Mutations in an antibody Fv designed against a Limnohabitans ferredoxin

The target is a 4Fe-4S ferredoxin from unclassified Limnohabitans: MKLPHIHTPRCTGCGWCVAACPPGVLSLQVVAWRKHAVLHDQQGCTGCSLCERRCPFGVITMVKTPQPVKPQA

The starting Fv, with heavy (HC) and light (LC) chains each numbered sequentially, is: VH: QVQLQQSGAELARPGASVKLSCKASGYTFDLAFISWVKQRTGQGLEWIGENRILSGKVYHNEKFRGKATLTADKSSSTAYVQLSSLTSEDSAVYFCARFNWRGFSYYWGQGTLVTVSA VL: DVLMTQTPLSLPVSLGDQASISCRSSQSLLLSKGYTLLEWYLQKPGQSPKLLIYKASNRFSGVPDRFSGSGSGTDFTLKISRVEAEDLGVYYCFQNYGYTSTFGGGTKLEIK

A model of the two together, with the target as the first chain:
């Protein structure tokens, strides 16, 4: 299954990927006064790749996801 | 302003290949989307595909998969379409166009005539 | 694939007439934020296509206000309120929504 990877250093925060995301799993977030796209709901993503097509800067790439294990206390 | 200068007319024999070029002048070629469009004489426009220069991702009209190969050379700010296994059906004018993300518009090249004849 | 059906194929007019051109897509072109990725182009003989309307209803810079686009979803209309000689040519609708893009079949606007 493929998920969007956003190359945040070159993301302008234009919002086209958010507008193109049918399940609504992408959003714009501000970190350190810099706006960029974020995959905020990985489980809701369908892997459709529309966000990649709509990104005018080509900074979104669909990537096969490994099975990450998050360490928790 | 962005300008797109396309290569000159091509005369080719069936079964050959041709490679058409589209040279951009203006800023930030690697942020460009370069699209290619076919128009046979007296016919409508057909979208061939689009090359997203920065990532190298190509989106194809499936009709043209295998027929048209889209590439680019960032150092010369030039996009290419290579047409393979030419037939008379490939005789057409081929346009390149660059997406202008600010205006939702395309800047168009002047077109390149390809004539395929025995 | 998204099919774009354009009518009429030929539209003869007198100068000063209103002209209306229709475009229908096989699926909705509406994005989640209310944008509709539908464009209209004019191609004059021997020239490259030129953009008239983007996002279904927005006139591109320098396009006269006698051109207007309307519609959303699947049904779109381009209107010319008073046709001038410079408006003659072939009009195309164009979708840039999904994984591919598609032109309509074209409408030739001509004097009769």
């Amino acid at each position: 299954m493929k998920l969007p990877h956003i190359h945040t250093p070159r993301c302008t925060g234009c919002g086209w990927c958010v507008a193109a995301c049918p399940p609504g799993v992408l959003s714009l977030q501000v970190v350190a006064w810099r706006k960029h796209a974020v995959l905020h709901d990985q489980q809701g993503c369908t892997g459709c790749s529309l966000c990649e097509r709509r990104c005018p800067f080509g900074v979104i790439t669909m990537v096969k996801t490994p099975q990450p294990v998050k360490p928790q206390a | 302003q962005v300008q797109l200068q396309q290569s000159g007319a091509e005369l080719a024999r069936p079964g050959a290949s041709v490679k058409l070029s589209c040279k951009a002048s203006g800023y930030t070629f690697d942020l460009a989307f370069i699209s290619w469009v076919k128009q046979r004489t007296g016919q409508g426009l057909e979208w061939i595909g689009e090359n997203r220069i920065l990532s190298g991702k190509v989106y194809h009209n499936e009709k043209f998969r295998g027929k048209a190969t889209l590439t680019a050379d960032k150092s010369s700010s030039t996009a290419y379409v290579q047409l393979s296994s030419l037939t008379s059906e490939d005789s057409a004018v081929y346009f390149c166009a660059r997406f202008n993300w600010r205006g939702f518009s395309y800047y168009w090249g002047q077109g390149t005539l390809v004539t395929v004849s025995a | 694939d998204v099919l774009m059906t354009q009518t009429p194929l030929s539209l003869p007019v007198s100068l000063g007439d209103q002209a209306s051109i229709s475009c229908r897509s096989s699926q909705s072109l509406l994005l989640s934020k209310g944008y509709t990725l539908l464009e209209w182009y004019l191609q004059k003989p021997g020239q490259s296509p030129k953009l008239l309307i983007y996002k279904a209803s927005n006139r591109f810079s320098g396009v006269p206000d006698r051109f207007s686009g309307s519609g959303s979803g699947t049904d779109f209309t381009l209107k010319i309120s008073r046709v001038e000689a410079e408006d003659l040519g072939v009009y195309y609708c164009f979708q840039n929504y999904g994984y591919t893009s598609t032109f309509g079949g074209g409408t030739k606007l001509e004097i009769k």

All structures and outcomes here come from computational prediction, not from experiment.

The first mutant combines HC S55F, HC Y59M and LC K33L, and its predicted binding is weaker than that of the start, which remains the working design. HC Y59, in CDR-H2, originally hydrogen-bonds to target E52 and the R53 backbone, LC K33 rests against target A19, and HC S55 has no stable partner. The mutant cannot be placed reliably, but loss of the tyrosine hydroxyl is a plausible cost.

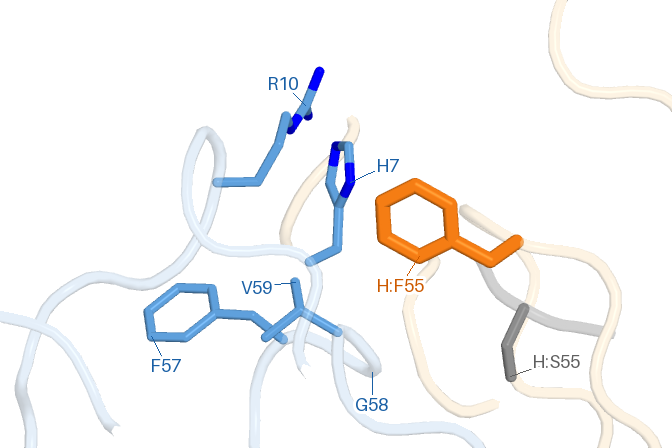
HC S55F near target H7, F57 and V59, with the old side chain gray, the new one orange and target residues blue. Only one of the repeated predictions is pictured each time, with dashes for its possible hydrogen bonds; some don't hold up in repeat predictions, and the text doesn't count them.

LC L37I, Y99E and T100L together also weaken predicted binding. Beforehand, LC L37 contacts target R54, LC T100 grazes R53, and LC Y99 in CDR-L3 lies along target C48, S49 and L50. Glutamate may suit that uncharged stretch poorly, although the new pose is too uncertain to tell.

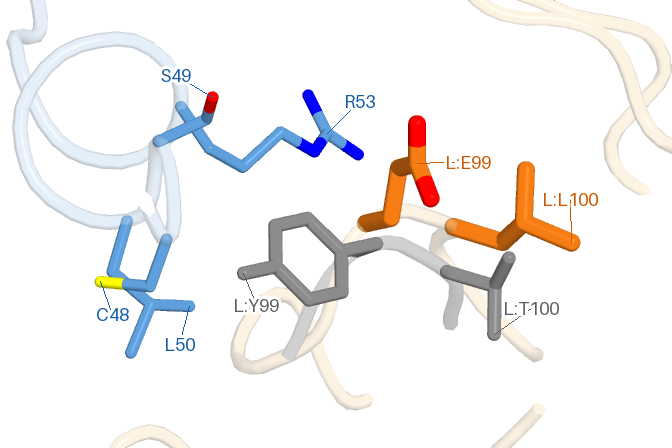
LC Y99E and T100L with target C48, S49, L50 and R53.

With HC S55T and LC L31V, K33W and S101W, predicted binding is weaker. LC L31 in CDR-L1 normally covers target W16, A19 and A20, and LC S101 hydrogen-bonds to target R53. Valine has less reach than leucine, and tryptophan could crowd the arginine, but no dependable pose confirms either idea.

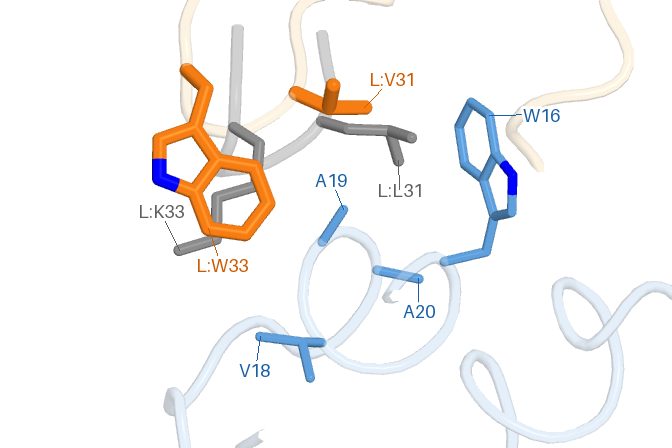
LC K33W and L31V, overlaid on the working design's pose, with target W16, A19 and A20.

Combining HC E50T with LC K33S and L37V gives weaker predicted binding. Threonine cannot keep the salt bridge from HC E50 to target R53, and the LC mutations shorten side chains that touch target A19 and R54. The lost charge is a likely contributor, though the mutant's placement is unresolved.

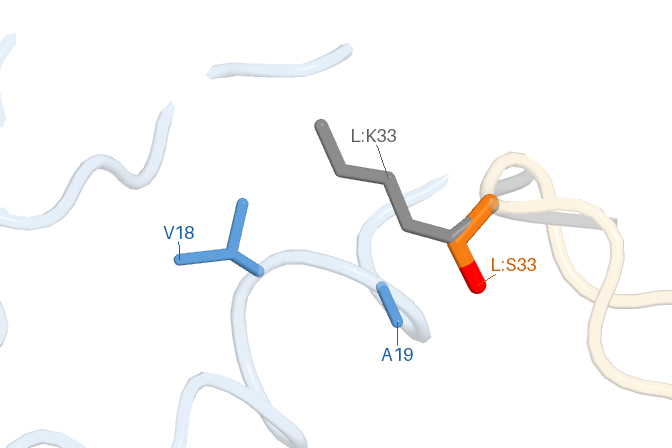
LC K33S, overlaid on the working design's pose, with target V18 and A19.

LC Y99T alone leaves predicted binding essentially unchanged and is not kept. Threonine gives up the tyrosine's packing along target C48 to L50 and its hydrogen bonds, while HC W101 gains contact with target R54. The aromatic ring therefore appears dispensable here, despite its extensive contacts.

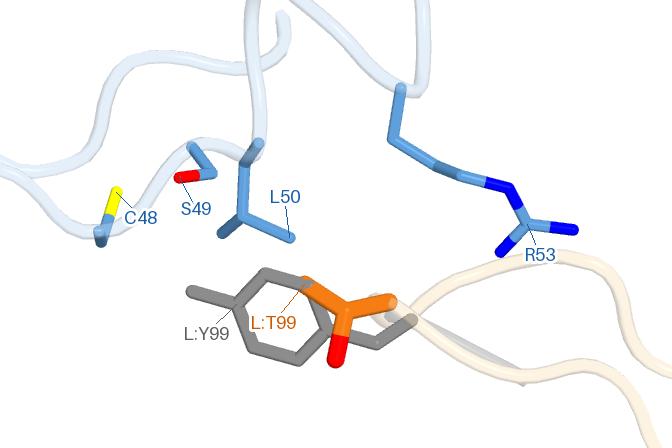
LC Y99T with target C48, S49, L50 and R53.

HC S55Y, K57R and R102E with LC K55T make predicted binding stronger, and this mutant becomes the working design. In CDR-H2, HC Y55 reaches target H7, V59, I60 and T61, a largely nonpolar patch that serine left unused. HC R57 keeps the lysine's contact with target E52 and adds a salt bridge. HC E102 and LC T55 only brush the target. Elsewhere, HC D30 pairs with target R10 and HC L54 meets H7. The CDR-H2 mutations offer the clearest explanation, but neither is tested alone.

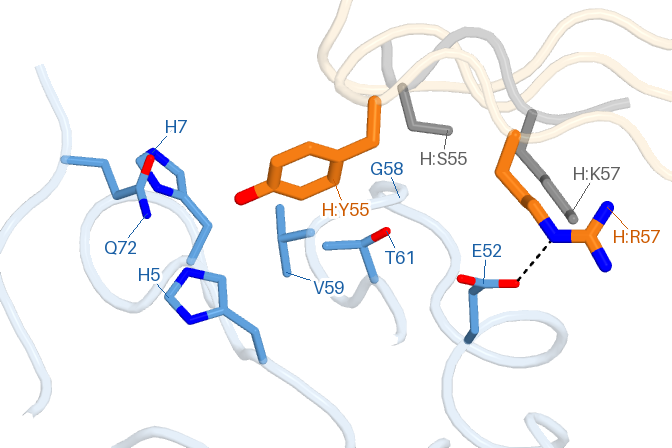
HC S55Y and K57R with target H7, E52, V59 and T61.

Predicted binding is weaker with the single mutation LC T100V. This exchanges a hydroxyl for a methyl group in CDR-L3, and both residues merely skim target R53. HC L54 and Y55 lose contact with target H7, which suggests a shift in how the Fv sits; the local contacts do not explain the result.

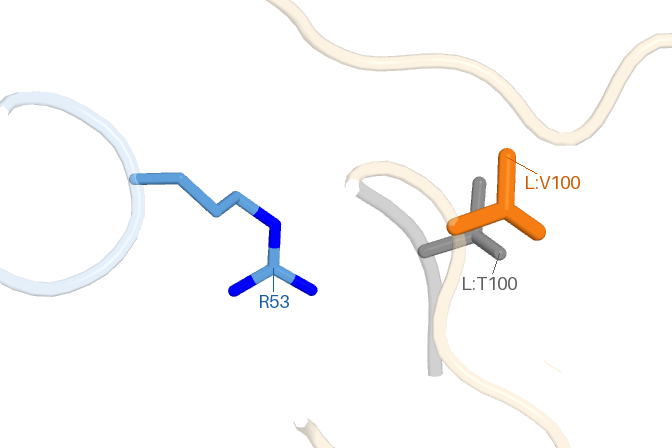
LC T100V beside target R53.

A mutant carrying HC R52M, HC R57Q and LC Y99A has much weaker predicted binding. In the working design, HC R52 hydrogen-bonds to the backbone of target R53 and C55, despite the positive charges nearby, and HC R57 pairs with target E52. Methionine cannot supply those hydrogen bonds, glutamine lacks the charge, and alanine removes most of the LC Y99 side chain. These losses may add up, as no reliable pose emerges.

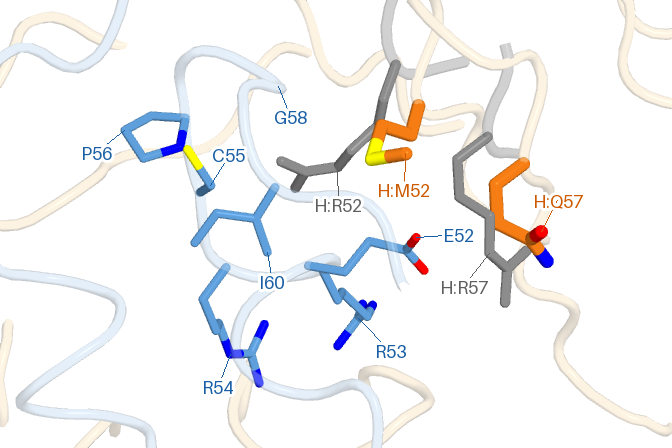
HC R52M and R57Q with target E52, R53, R54 and C55.

HC N100S, in CDR-H3, makes no appreciable difference to predicted binding and is not carried forward. Neither asparagine nor serine engages the target consistently. LC K33 and Y35 pick up contacts with target A19, without evident benefit.

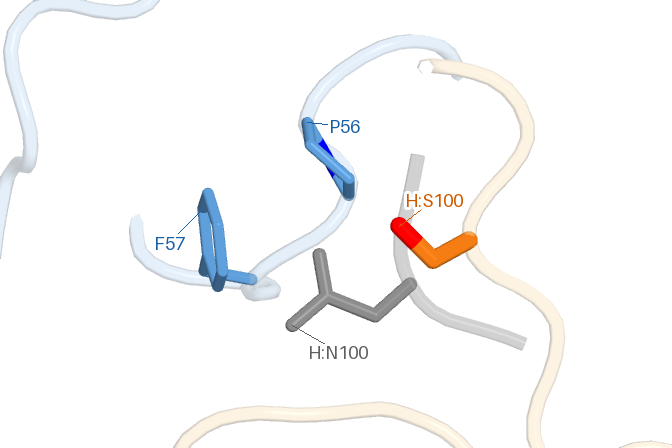
HC N100S with target P56 and F57.

When HC L54I and Y55H accompany LC Y35W and S101E, predicted binding is much weaker. The original HC residues cover the patch around target H7 and V59, LC Y35 leans on target W16, and LC S101 hydrogen-bonds to R53. Histidine may cover the patch less well, and glutamate may be too large for the serine's place despite its complementary charge. Without a trustworthy pose, both remain conjecture.

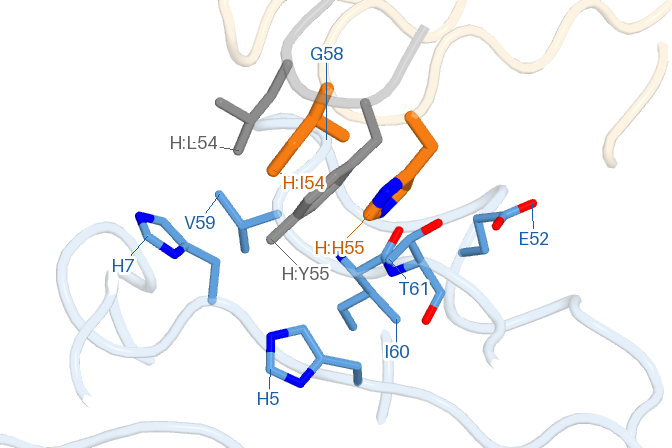
HC Y55H and L54I, overlaid on the working design's pose, with target H7, V59, I60 and T61.

HC A32G, HC E102L and LC S32G yield much stronger predicted binding, and all are adopted. Where HC A32 in CDR-H1 only grazed target P56 and F57, glycine forms a main-chain hydrogen bond with the F57 backbone, perhaps because losing the methyl group allows a closer approach. LC G32 keeps the backbone bond to target A19 but loses the serine's side-chain bond. HC L102 has no persistent contact in this model, though removing a charge near target C14 and P56 may help. HC E50 settles against target R53, while HC Y55 loses H7 and HC Y59 loses its bond to the R53 backbone. No single mutation can be credited.

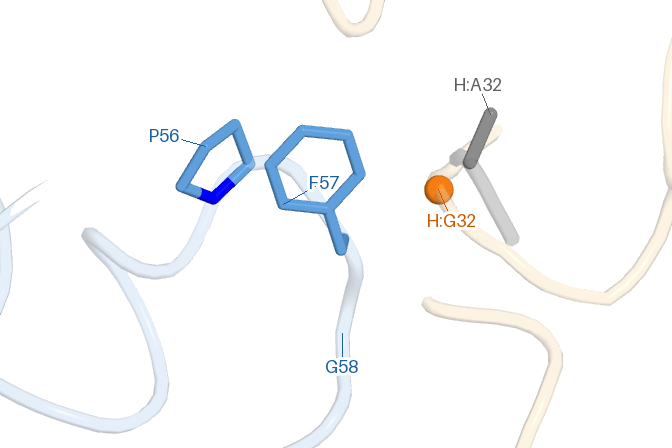
HC A32G with target P56, F57 and G58.

Introducing LC L37I, Y97W, Y99F and T100E weakens predicted binding. LC L37 lay against target W16 and R54, whereas isoleucine scarcely reaches R54. LC F99 still contacts target S49 and L50 but lacks the hydroxyl that bonded to the C48 backbone, and LC E100 finds no partner. LC W97 gains a backbone hydrogen bond to target R54, yet HC E50 and R52 lose their packing against R53. A looser fit around these target arginines may outweigh the new bond.

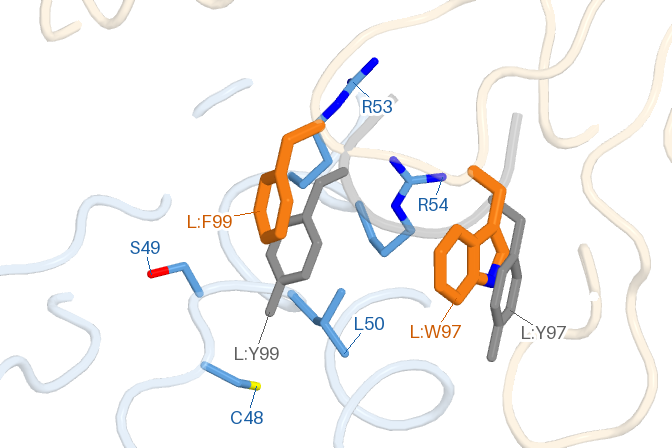
LC Y99F and Y97W with target C48, L50, R53 and R54.

For HC L31I and Y55N plus LC L31Y and Y99K, predicted binding is much weaker. All the replaced residues make contacts: HC L31 with target R10, HC Y55 with V59 to T61, LC L31 with W16, A19, A20 and R54, and LC Y99 with C48 to L50. The mutant's pose is uncertain. Asparagine probably covers less surface, tyrosine may crowd the target helix, and lysine brings positive charge near target R53.

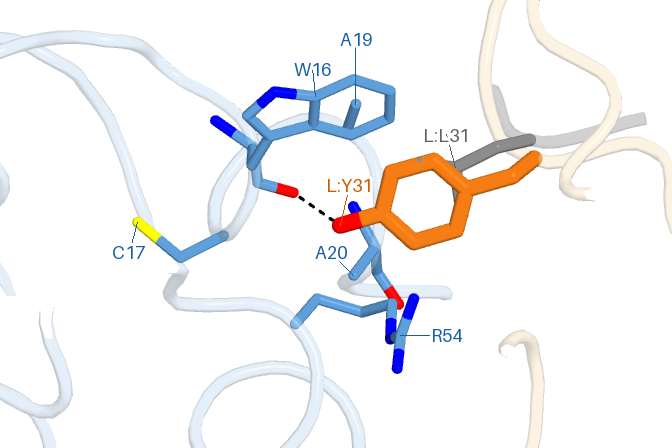
LC L31Y with target W16, A19, A20 and R54.

HC F33V on its own strengthens predicted binding and joins the working design. The CDR-H1 phenylalanine rested on target P56, while valine makes only marginal contact with C55 and P56. HC Y59 gains a hydrogen bond to the target S49 backbone, but HC D30, G32 and Y55 lose their links to target R10, F57 and I60, respectively. The smaller side chain may let the Fv seat better, although the contacts alone do not account for the gain.

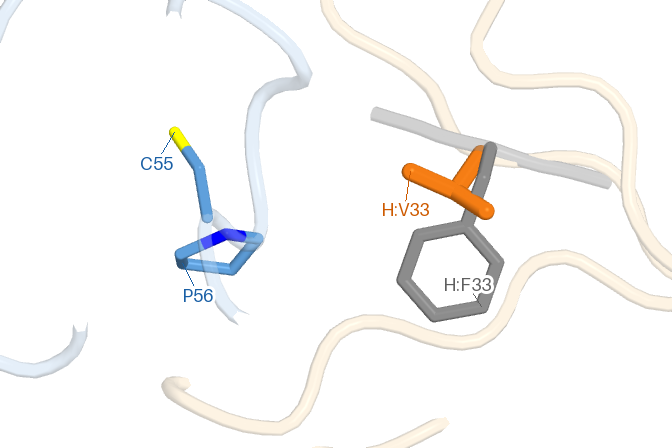
HC F33V with target C55 and P56.

HC L31K and L54D together with LC L37F and Y97N leave predicted binding much weaker. Lysine replaces a leucine touching target R10 and F57, and aspartate replaces one touching H7 and V59, so charge repulsion and lost nonpolar packing are plausible causes. Phenylalanine may also fit poorly against target W16 and R54, whereas LC Y97 had little contact to lose. No convincing pose is available to separate these effects.

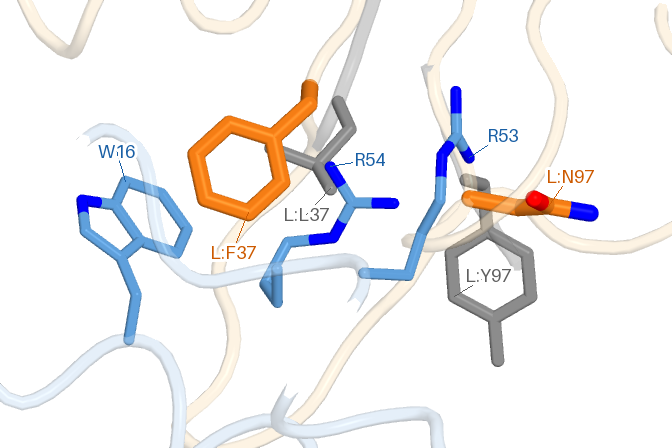
LC L37F and Y97N, overlaid on the working design's pose, with target W16, R53 and R54.

The mutant with HC R52A, R57K and W101F shows weaker predicted binding. Alanine loses the hydrogen bonds from HC R52 to the backbone of target E52, R53 and C55. HC W101 contacted target W16, R54 and P56 and bonded to the R54 backbone, whereas phenylalanine, smaller and without a ring NH, only brushes P56. HC K57 retains the salt bridge to target E52, so the other two mutations are the likelier causes.

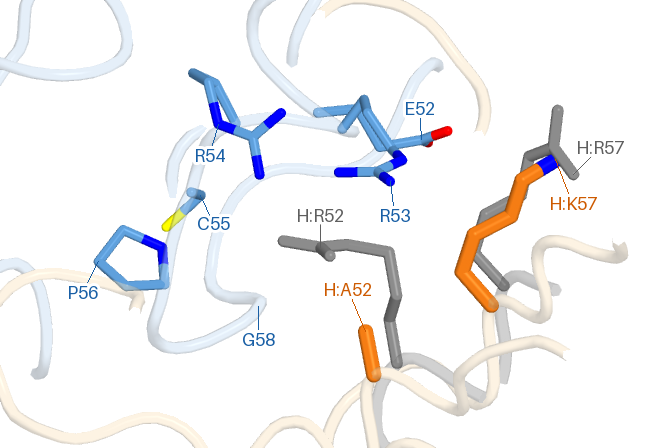
HC R52A and R57K with target E52, R53, C55 and G58.

The best design overall carries HC A32G, F33V, S55Y, K57R and R102L with LC S32G and K55T. Its predicted binding is much stronger than that of the start, and its interface is modelled with confidence.

Its sequence is: VH: QVQLQQSGAELARPGASVKLSCKASGYTFDLGVISWVKQRTGQGLEWIGENRILYGRVYHNEKFRGKATLTADKSSSTAYVQLSSLTSEDSAVYFCARFNWLGFSYYWGQGTLVTVSA VL: DVLMTQTPLSLPVSLGDQASISCRSSQSLLLGKGYTLLEWYLQKPGQSPKLLIYTASNRFSGVPDRFSGSGSGTDFTLKISRVEAEDLGVYYCFQNYGYTSTFGGGTKLEIK

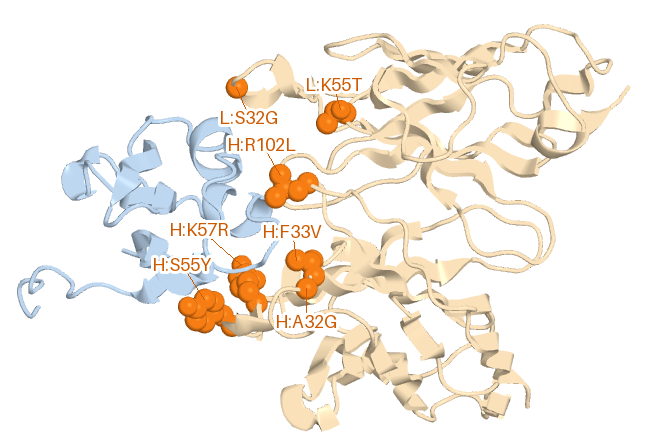
The whole final complex, with the target pale blue, the binder pale orange and side chains that differ from the start as orange spheres.

The predictions favor a binder that surrounds target E52, R53 and R54 with matched polar partners. An acidic HC E50 and the small polar LC N96 and S101 hold target R53, while a basic HC R57 and the hydroxyl of HC Y59 engage target E52. HC R52 and W101 donate hydrogen bonds to the target backbone.

Around this center, nonpolar and aromatic side chains are favored. HC L54 and Y55 cover target H7 and V59, HC L31 meets R10 and F57, and LC L31, Y35 and L37 join HC W101 around target W16. In the final model, HC L102 also lies against target C14, W16, P56 and F57. Small residues suit HC positions 32 and 33, although only the valine at 33 is supported by a single mutation.

The predictions argue against removing the polar anchors, putting charge on the contacting HC leucines, reshaping LC L31 or L37, and replacing LC T100 with valine. Apart from the last, these cautions rest on combined mutations and remain inferences about individual positions.